# A two-helix minibinder against a Synechococcus thermonuclease family protein

An arginine projecting from a loop marked one end of the site on the target, a thermonuclease family protein from an unclassified Synechococcus. The rest comprised strands bearing serines and a tyrosine, and a helix rich in basic residues. All structures and mutational effects were obtained by computation rather than by experiment.

Target sequence: MKRAPLLLVLALVGCGGQASALPSVTISSCYDGDTCRTTEGEKVRLACIDTPELRGRNADPLPAKAARDYLRSRVVGKTVLIRRVDTDRYGRTVGDLYLKPFESVGLDLVRSGHAAVLQRYAKQCPWAD

Starting binder sequence: QNKYKYTENDYERAERKREKLMMEFDQEMRKQAKKGASAEEMRKLQKQFDELFEKFDKIFTEMEKALSQ

Predicted starting complex, target first:
Amino acid sequence: MKRAPLLLVLALVGCGGQASALPSVTISSCYDGDTCRTTEGEKVRLACIDTPELRGRNADPLPAKAARDYLRSRVVGKTVLIRRVDTDRYGRTVGDLYLKPFESVGLDLVRSGHAAVLQRYAKQCPWAD
Amino acid sequence: QNKYKYTENDYERAERKREKLMMEFDQEMRKQAKKGASAEEMRKLQKQFDELFEKFDKIFTEMEKALSQ
């Protein structure tokens, strides 16, 4: 009744790209170059970076709008991976966003000239340390 | 410019109004994203809210200048 079938295990090698089992979120909006909102209502502040301020006593509107518009072009309306690293006193999730495995949005902003690494918090991001 | 054009209470009131606008922006963008609005539609809506935020940002700049000296 029972037979011992030969188990042919086909190993799929070279399936690229899927390095992380991070949870995902869908970005509904971004307010500035480092703060977005998800479709589930989560406020996300990008970990490890700072961008120019749109308003306040240290506002720098031209580069601040450029950073905002760049971030929006990359993430708004998209499902992205998130590494949640903290919750700040304002109820924001401090998190690193990824468009693709190993492609941090925060690092992209730094390399494009829109953001700087916040040295105080650089330990939260592997690419910032 | 008029030194007493703005008070700290004016600043606080404007901040609360801007926060309310931010909440309305969030709710509308989340609603549209959940409904499957296109990236183009979401971009246009974002632009409309940006124009409102820019009016507040101009006022904040004026108030901060006046209140700081």

The binder's first helix lay across the target's strands, its second met the basic helix, and both reached the loop at target Arg55. Each variant was made from, and compared with, the best design so far, called the template.

## The strand face and the basic helix

With phenylalanine 25 to leucine and arginine 30 to glutamine, interaction with the target was predicted to be disfavoured. In the template, binder Phe25 rested on target Ser29 and Tyr31, while binder Arg30 hydrogen-bonded to the backbone of target Thr39. The variant could not be placed reliably, so its contacts were unknown.

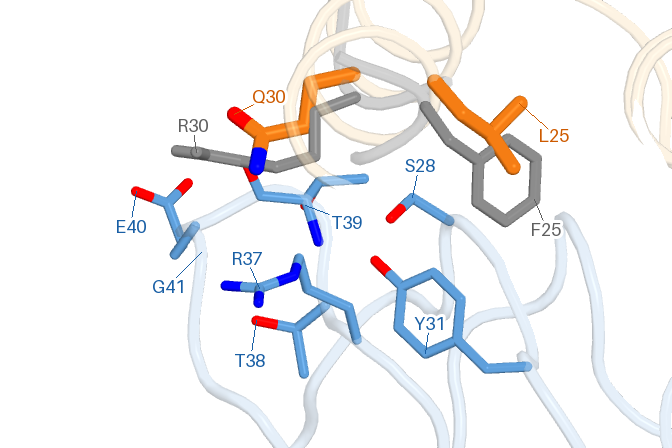
Phenylalanine 25 to leucine and arginine 30 to glutamine, with old side chains gray, new ones orange, and target residues including Tyr31, Arg37 and Thr39 blue. In every panel, a dashed line is a polar contact in that particular model; the description keeps to bonds found in a majority of the models.

Arginine 18 to phenylalanine with arginine 30 to valine seemed unfavourable to predicted binding. These first-helix arginines had lain near target Arg55 and Arg37, respectively. Removing like charges might have helped, but both side chains also supplied packing, and no dependable pose emerged.

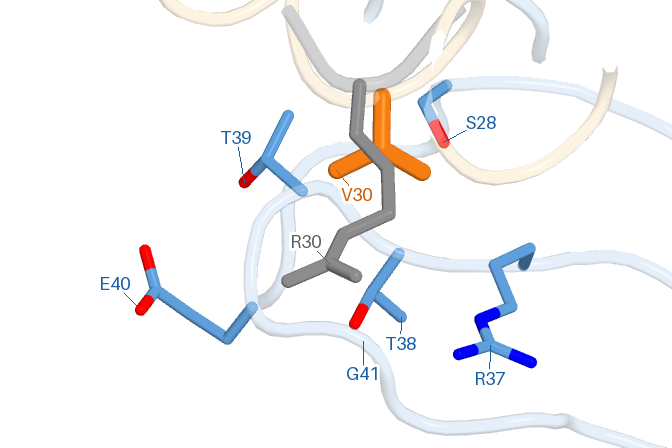
Arginine 30 to valine, overlaid on the template's pose near target Arg37 and Thr39.

The variant combining phenylalanine 25 to tyrosine and lysine 34 to aspartate showed poorer computed binding. It added a hydroxyl to the ring facing target Tyr31 and replaced a lysine that had bonded to the backbone of target Thr39. Its placement was uncertain, and either mutation could have been responsible.

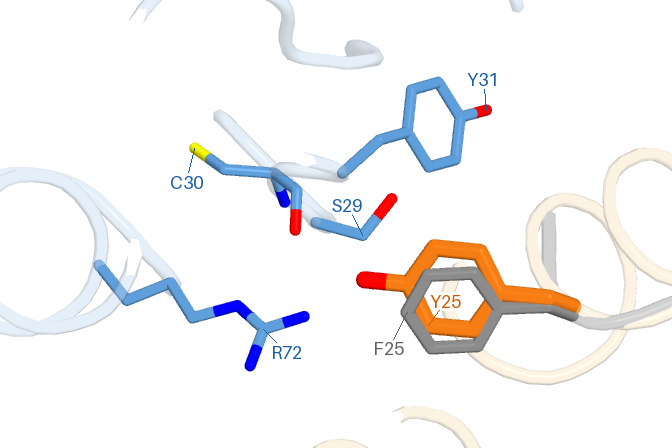
Phenylalanine 25 to tyrosine, overlaid on the template's pose near target Ser29 and Tyr31.

Under aspartate 50 to asparagine and glutamate 64 to leucine, the modelled interaction was disfavoured. Binder Asp50, in the second helix, had formed salt bridges with target Arg68 and Arg72, whereas binder Glu64 had no consistent partner. Losing the charge at position 50 was a plausible cause, although no reliable structure confirmed it.

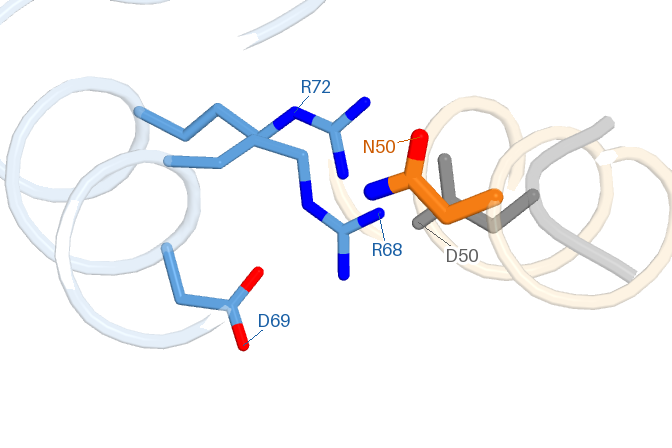
Aspartate 50 to asparagine, overlaid on the template's pose near target Arg68, Asp69 and Arg72.

Arginine 18 to serine with arginine 30 to glutamine appeared detrimental to predicted binding. The shorter, neutral side chains may have given up packing against target Arg55 and Thr39, but the complex was poorly defined. The starting design remained the template.

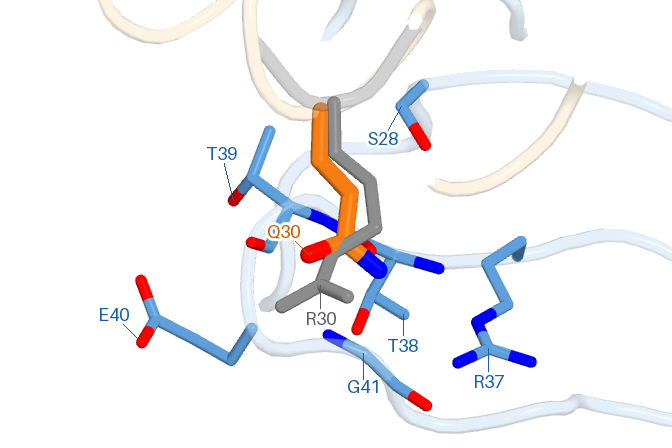
Arginine 30 to glutamine, overlaid on the template's pose near target Ser28, Arg37 and Thr39.

## The surface around the target's serines

The variant with alanine 33 to isoleucine and glutamate 54 to aspartate showed far better predicted binding and became the template. Binder Ala33 had touched only target Ser28; isoleucine also reached Gly77, suggesting that its branched hydrocarbon filled spare room. Binder Asp54 kept the salt bridge to target Lys65 with a shorter side chain.

Among other shifts, binder Asp26 exchanged its salt bridge with target Arg37 for hydrogen bonds to Ser28 and Ser29. Binder Thr61 gained a bond to the backbone of target Gly56, while binder Arg30 lost its bond to target Thr39. Neither mutation could be credited alone.

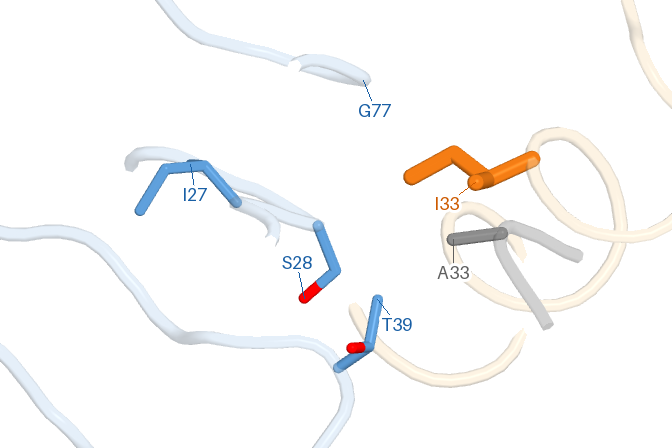
Alanine 33 to isoleucine beside target Ser28 and Gly77.

With aspartate 26 to tyrosine and glutamate 64 to isoleucine, interaction was predicted to be strongly disfavoured. Binder Asp26 had bonded to both target serines, and binder Glu64 had lain against target Gly56. A bulky ring probably could not reproduce the small carboxylate's bonds, though no trustworthy pose was obtained.

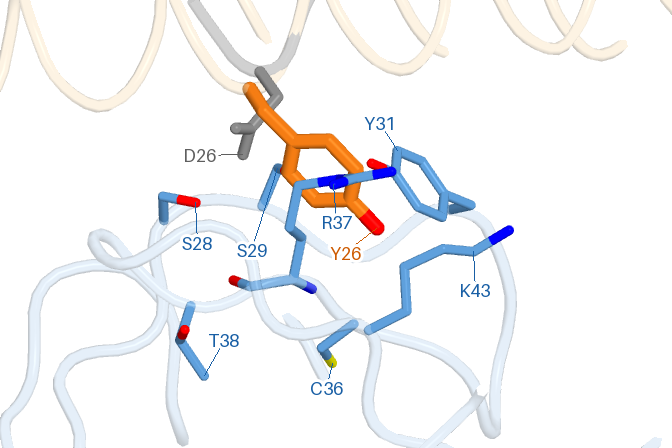
Aspartate 26 to tyrosine, overlaid on the template's pose near target Ser28, Ser29 and Arg37.

## The arginine loop and the nearby tyrosine

Arginine 18 to tyrosine with phenylalanine 25 to isoleucine seemed highly unfavourable to computed binding. The pair removed a positive charge beside target Arg55 and the aromatic ring covering target Ser29 and Tyr31. Isoleucine may have replaced that flat surface poorly, but its position could not be established.

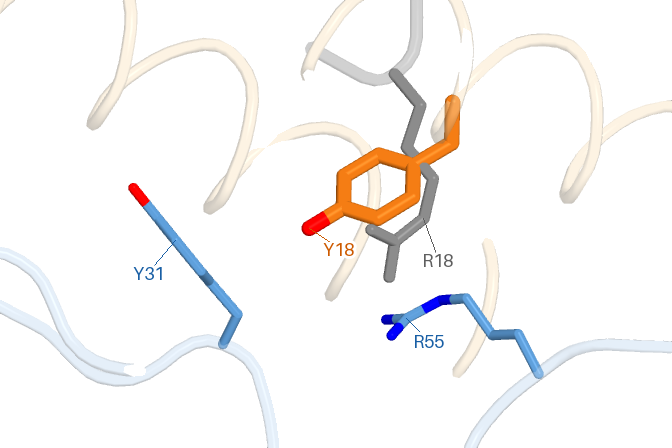
Arginine 18 to tyrosine with target Tyr31 and Arg55.

The variant pairing arginine 18 to tyrosine with alanine 39 to glutamine showed better predicted binding, and both mutations were carried forward. Binder Tyr18 only grazed target Arg55 but no longer set a like charge beside it. Binder Gln39 hydrogen-bonded to the backbone of target Val76, where alanine had made no lasting contact. The preceding loss thus pointed more to binder Ile25 than to Tyr18.

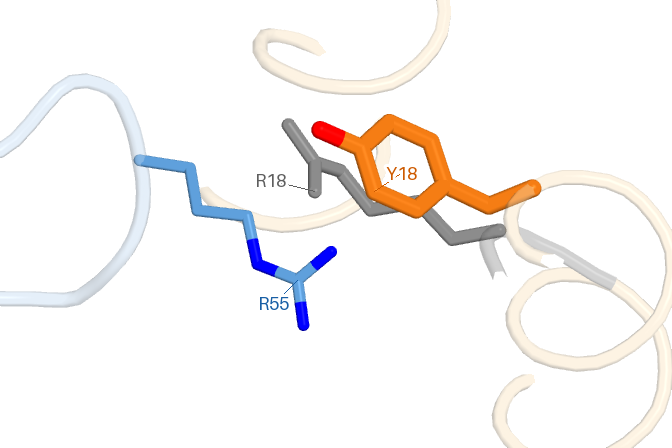
Arginine 18 to tyrosine beside target Arg55.

Under glutamate 15 to aspartate and glutamate 64 to arginine, the modelled interaction was strongly disfavoured. Binder Asp15 preserved the salt bridge to target Arg55. Binder Arg64 lay on target Gly56 but lacked the glutamate's hydrogen bond to the Arg57 backbone, and its charge probably suited this basic loop poorly. Binder Phe25 also lost contact with target Tyr31.

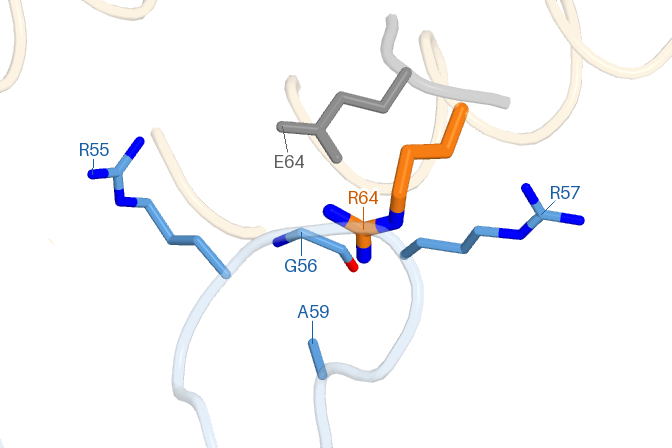
Glutamate 64 to arginine beside target Arg55, Gly56 and Arg57.

Methionine 22 to glutamate with threonine 61 to asparagine appeared largely inconsequential for predicted binding and was not retained. Binder Glu22 lay against target Tyr31 as methionine had, while binder Asn61 lost the backbone bond to target Gly56. The salt bridge from binder Glu15 to target Arg55 also disappeared. The contacts did not explain why these losses cost so little.

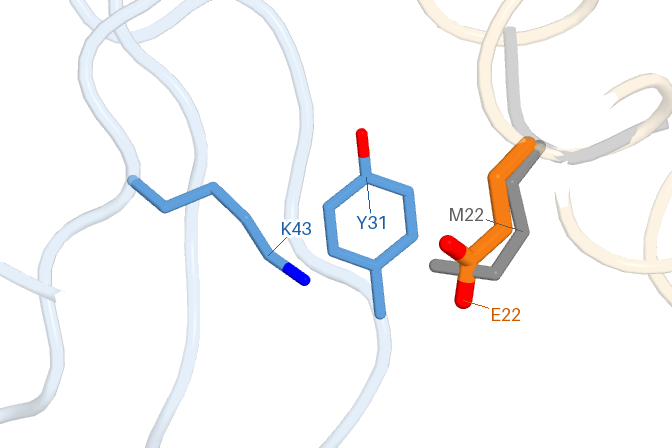
Methionine 22 to glutamate beside target Tyr31 and Lys43.

## The loop at target Thr39

The variant with arginine 30 to glutamate and glutamate 64 to aspartate showed much poorer computed binding. Charge reversal might have suited nearby target Arg37, yet binder Glu30 formed no salt bridge and merely brushed target Thr39, against which arginine had packed. Binder Asp64 kept the backbone bond to target Arg57, while binder Glu15 lost its bridge to target Arg55. These changes only partly accounted for so large a decline.

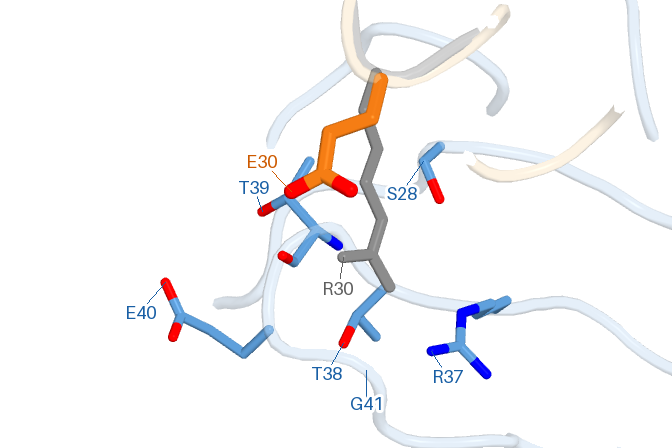
Arginine 30 to glutamate near target Arg37 and Thr39.

With arginine 30 to alanine and glutamate 64 to isoleucine, interaction was expected to be greatly disfavoured. Alanine scarcely reached target Ser28 and Thr39, and the isoleucine side chain could not hydrogen-bond to target Arg57. Binder Phe25 and Asp57 also lost their packing against target Tyr31 and Arg55, respectively, suggesting a wider loosening.

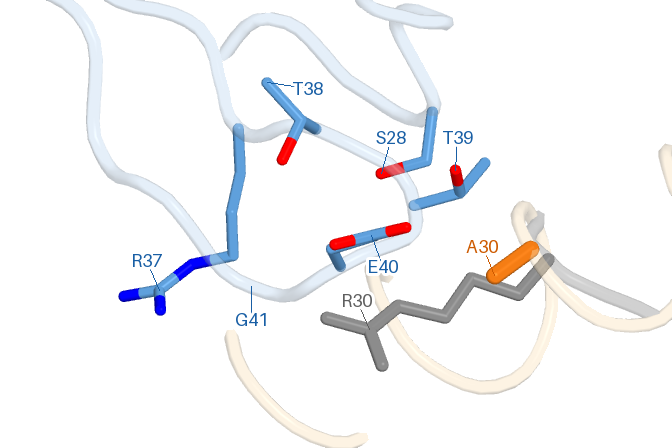
Arginine 30 to alanine near target Ser28 and Thr39.

## The basic helix and the strand edge

Methionine 42 to isoleucine with aspartate 50 to glutamate seemed very unfavourable to modelled binding. Binder Met42 had contacted target Gly77, and binder Asp50 had bridged target Arg68 and Arg72. Since charge was conserved, side-chain shape or length probably mattered, although the variant had no well-defined pose.

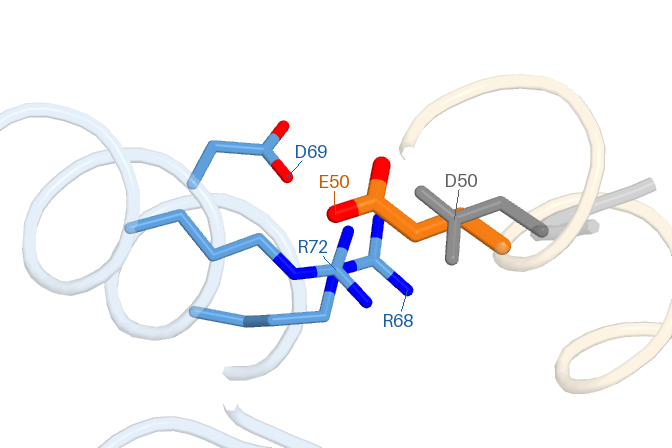
Aspartate 50 to glutamate, overlaid on the template's pose near target Arg68, Asp69 and Arg72.

The variant carrying isoleucine 33 to lysine and aspartate 57 to threonine showed far poorer predicted binding. It put a charge where isoleucine had fitted against target Ser28 and Gly77, and removed an acid beside target Arg55. Either could have been costly; the new contacts were unresolved.

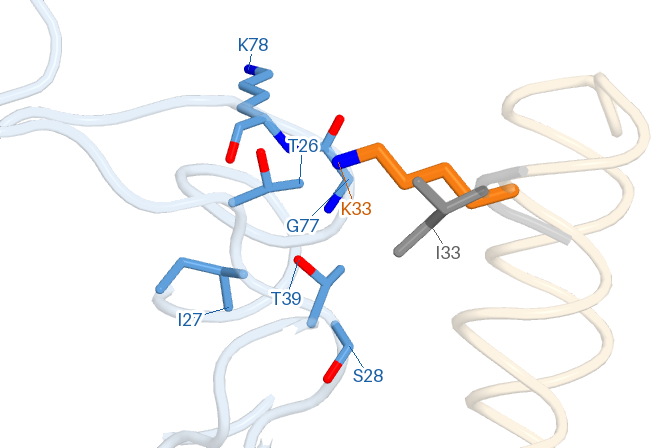
Isoleucine 33 to lysine, overlaid on the template's pose near target Ser28, Gly77 and Lys78.

Under arginine 30 to glutamine and glutamine 46 to tryptophan, the computed interaction was heavily disfavoured. Binder Arg30 had rested on target Thr39, and binder Gln46 on target Arg72. Tryptophan can stack on arginine but may have been too large here; without a credible pose, this remained conjecture.

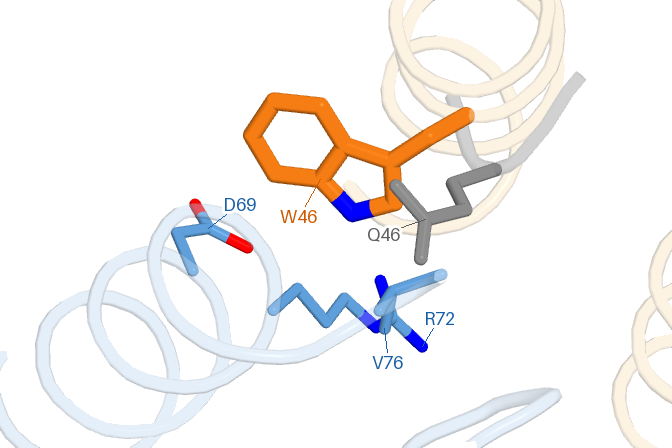
Glutamine 46 to tryptophan near target Asp69, Arg72 and Val76.

## The basic residues of the strands

Tyrosine 11 to phenylalanine with arginine 30 to lysine seemed to matter little for predicted binding, and the template was kept. Binder position 11 lost a marginal contact with target Arg55, while binder Ser68 gained one with target Arg57. Binder Lys30 maintained packing on target Thr39, suggesting that another long, basic side chain could serve there.

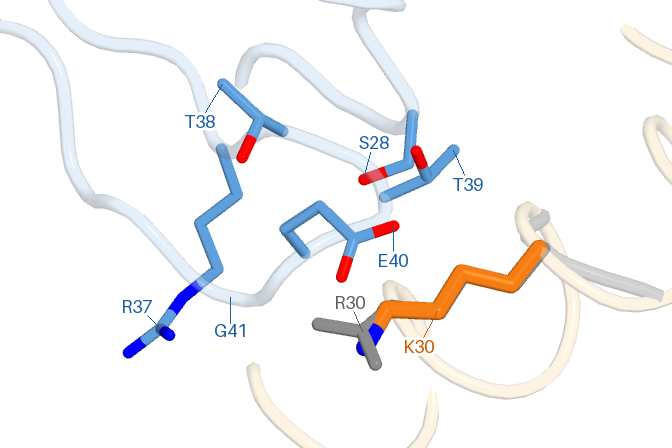
Arginine 30 to lysine near target Arg37 and Thr39.

The variant combining methionine 22 to glutamate and phenylalanine 60 to isoleucine showed better predicted binding and was adopted. Binder Glu22 retained contact with target Tyr31 and added a salt bridge to Lys43. Binder Ile60 lay against target Arg55 as phenylalanine had, and binder Tyr18 now packed there too. The earlier Glu22 variant had lacked this bridge, so any benefit of the glutamate apparently depended on the accompanying mutation.

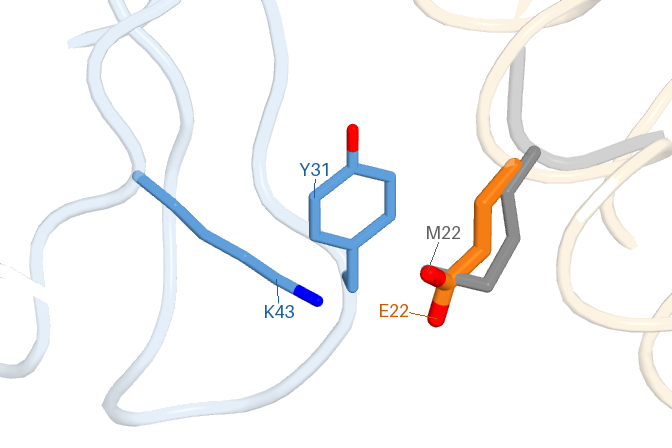
Methionine 22 to glutamate with target Tyr31 and Lys43.

## The whole interface

This last variant was the best overall, with far better predicted binding than the starting design. Its new residues were Tyr18, Glu22, Ile33, Gln39, Asp54 and Ile60.

Final binder sequence: QNKYKYTENDYERAERKYEKLEMEFDQEMRKQIKKGASQEEMRKLQKQFDELFDKFDKIITEMEKALSQ

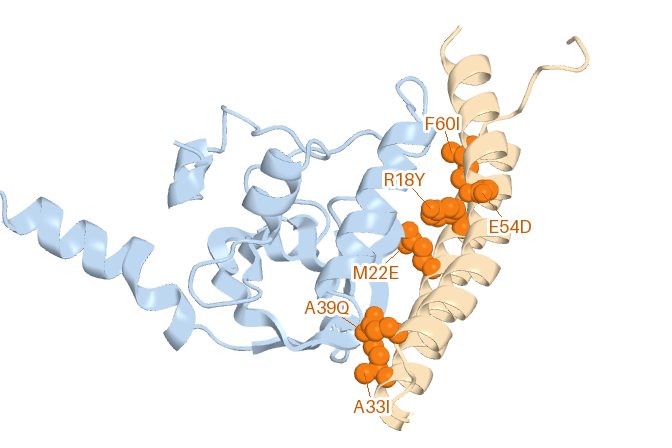
The final complex, with the target pale blue, the binder pale orange, and side chains differing from the start as orange spheres.

Because mutations came in pairs, preferences at single positions were inferences. On the strand face, the predictions favoured binder Phe25 against target Ser29 and Tyr31, a small acid at binder position 26 for the serines, and a branched hydrophobe at 33 reaching target Gly77. Around these, they favoured binder acids matched to target bases: Glu22 with Lys43, Asp50 with Arg68 and Arg72, Asp54 with Lys65, and Asp57 with Arg55. Binder Tyr18 and Ile60 provided uncharged packing for target Arg55, while binder Gln39, Thr61 and Glu64 supplied hydrogen bonds to the target's backbone.

The predictions disfavoured variants that replaced binder Phe25, Asp50 or Glu64, even conservatively, or that placed a large ring at 26 or 46 or a lysine at 33. At binder position 30 they favoured keeping arginine or lysine, despite the like charge of nearby target Arg37.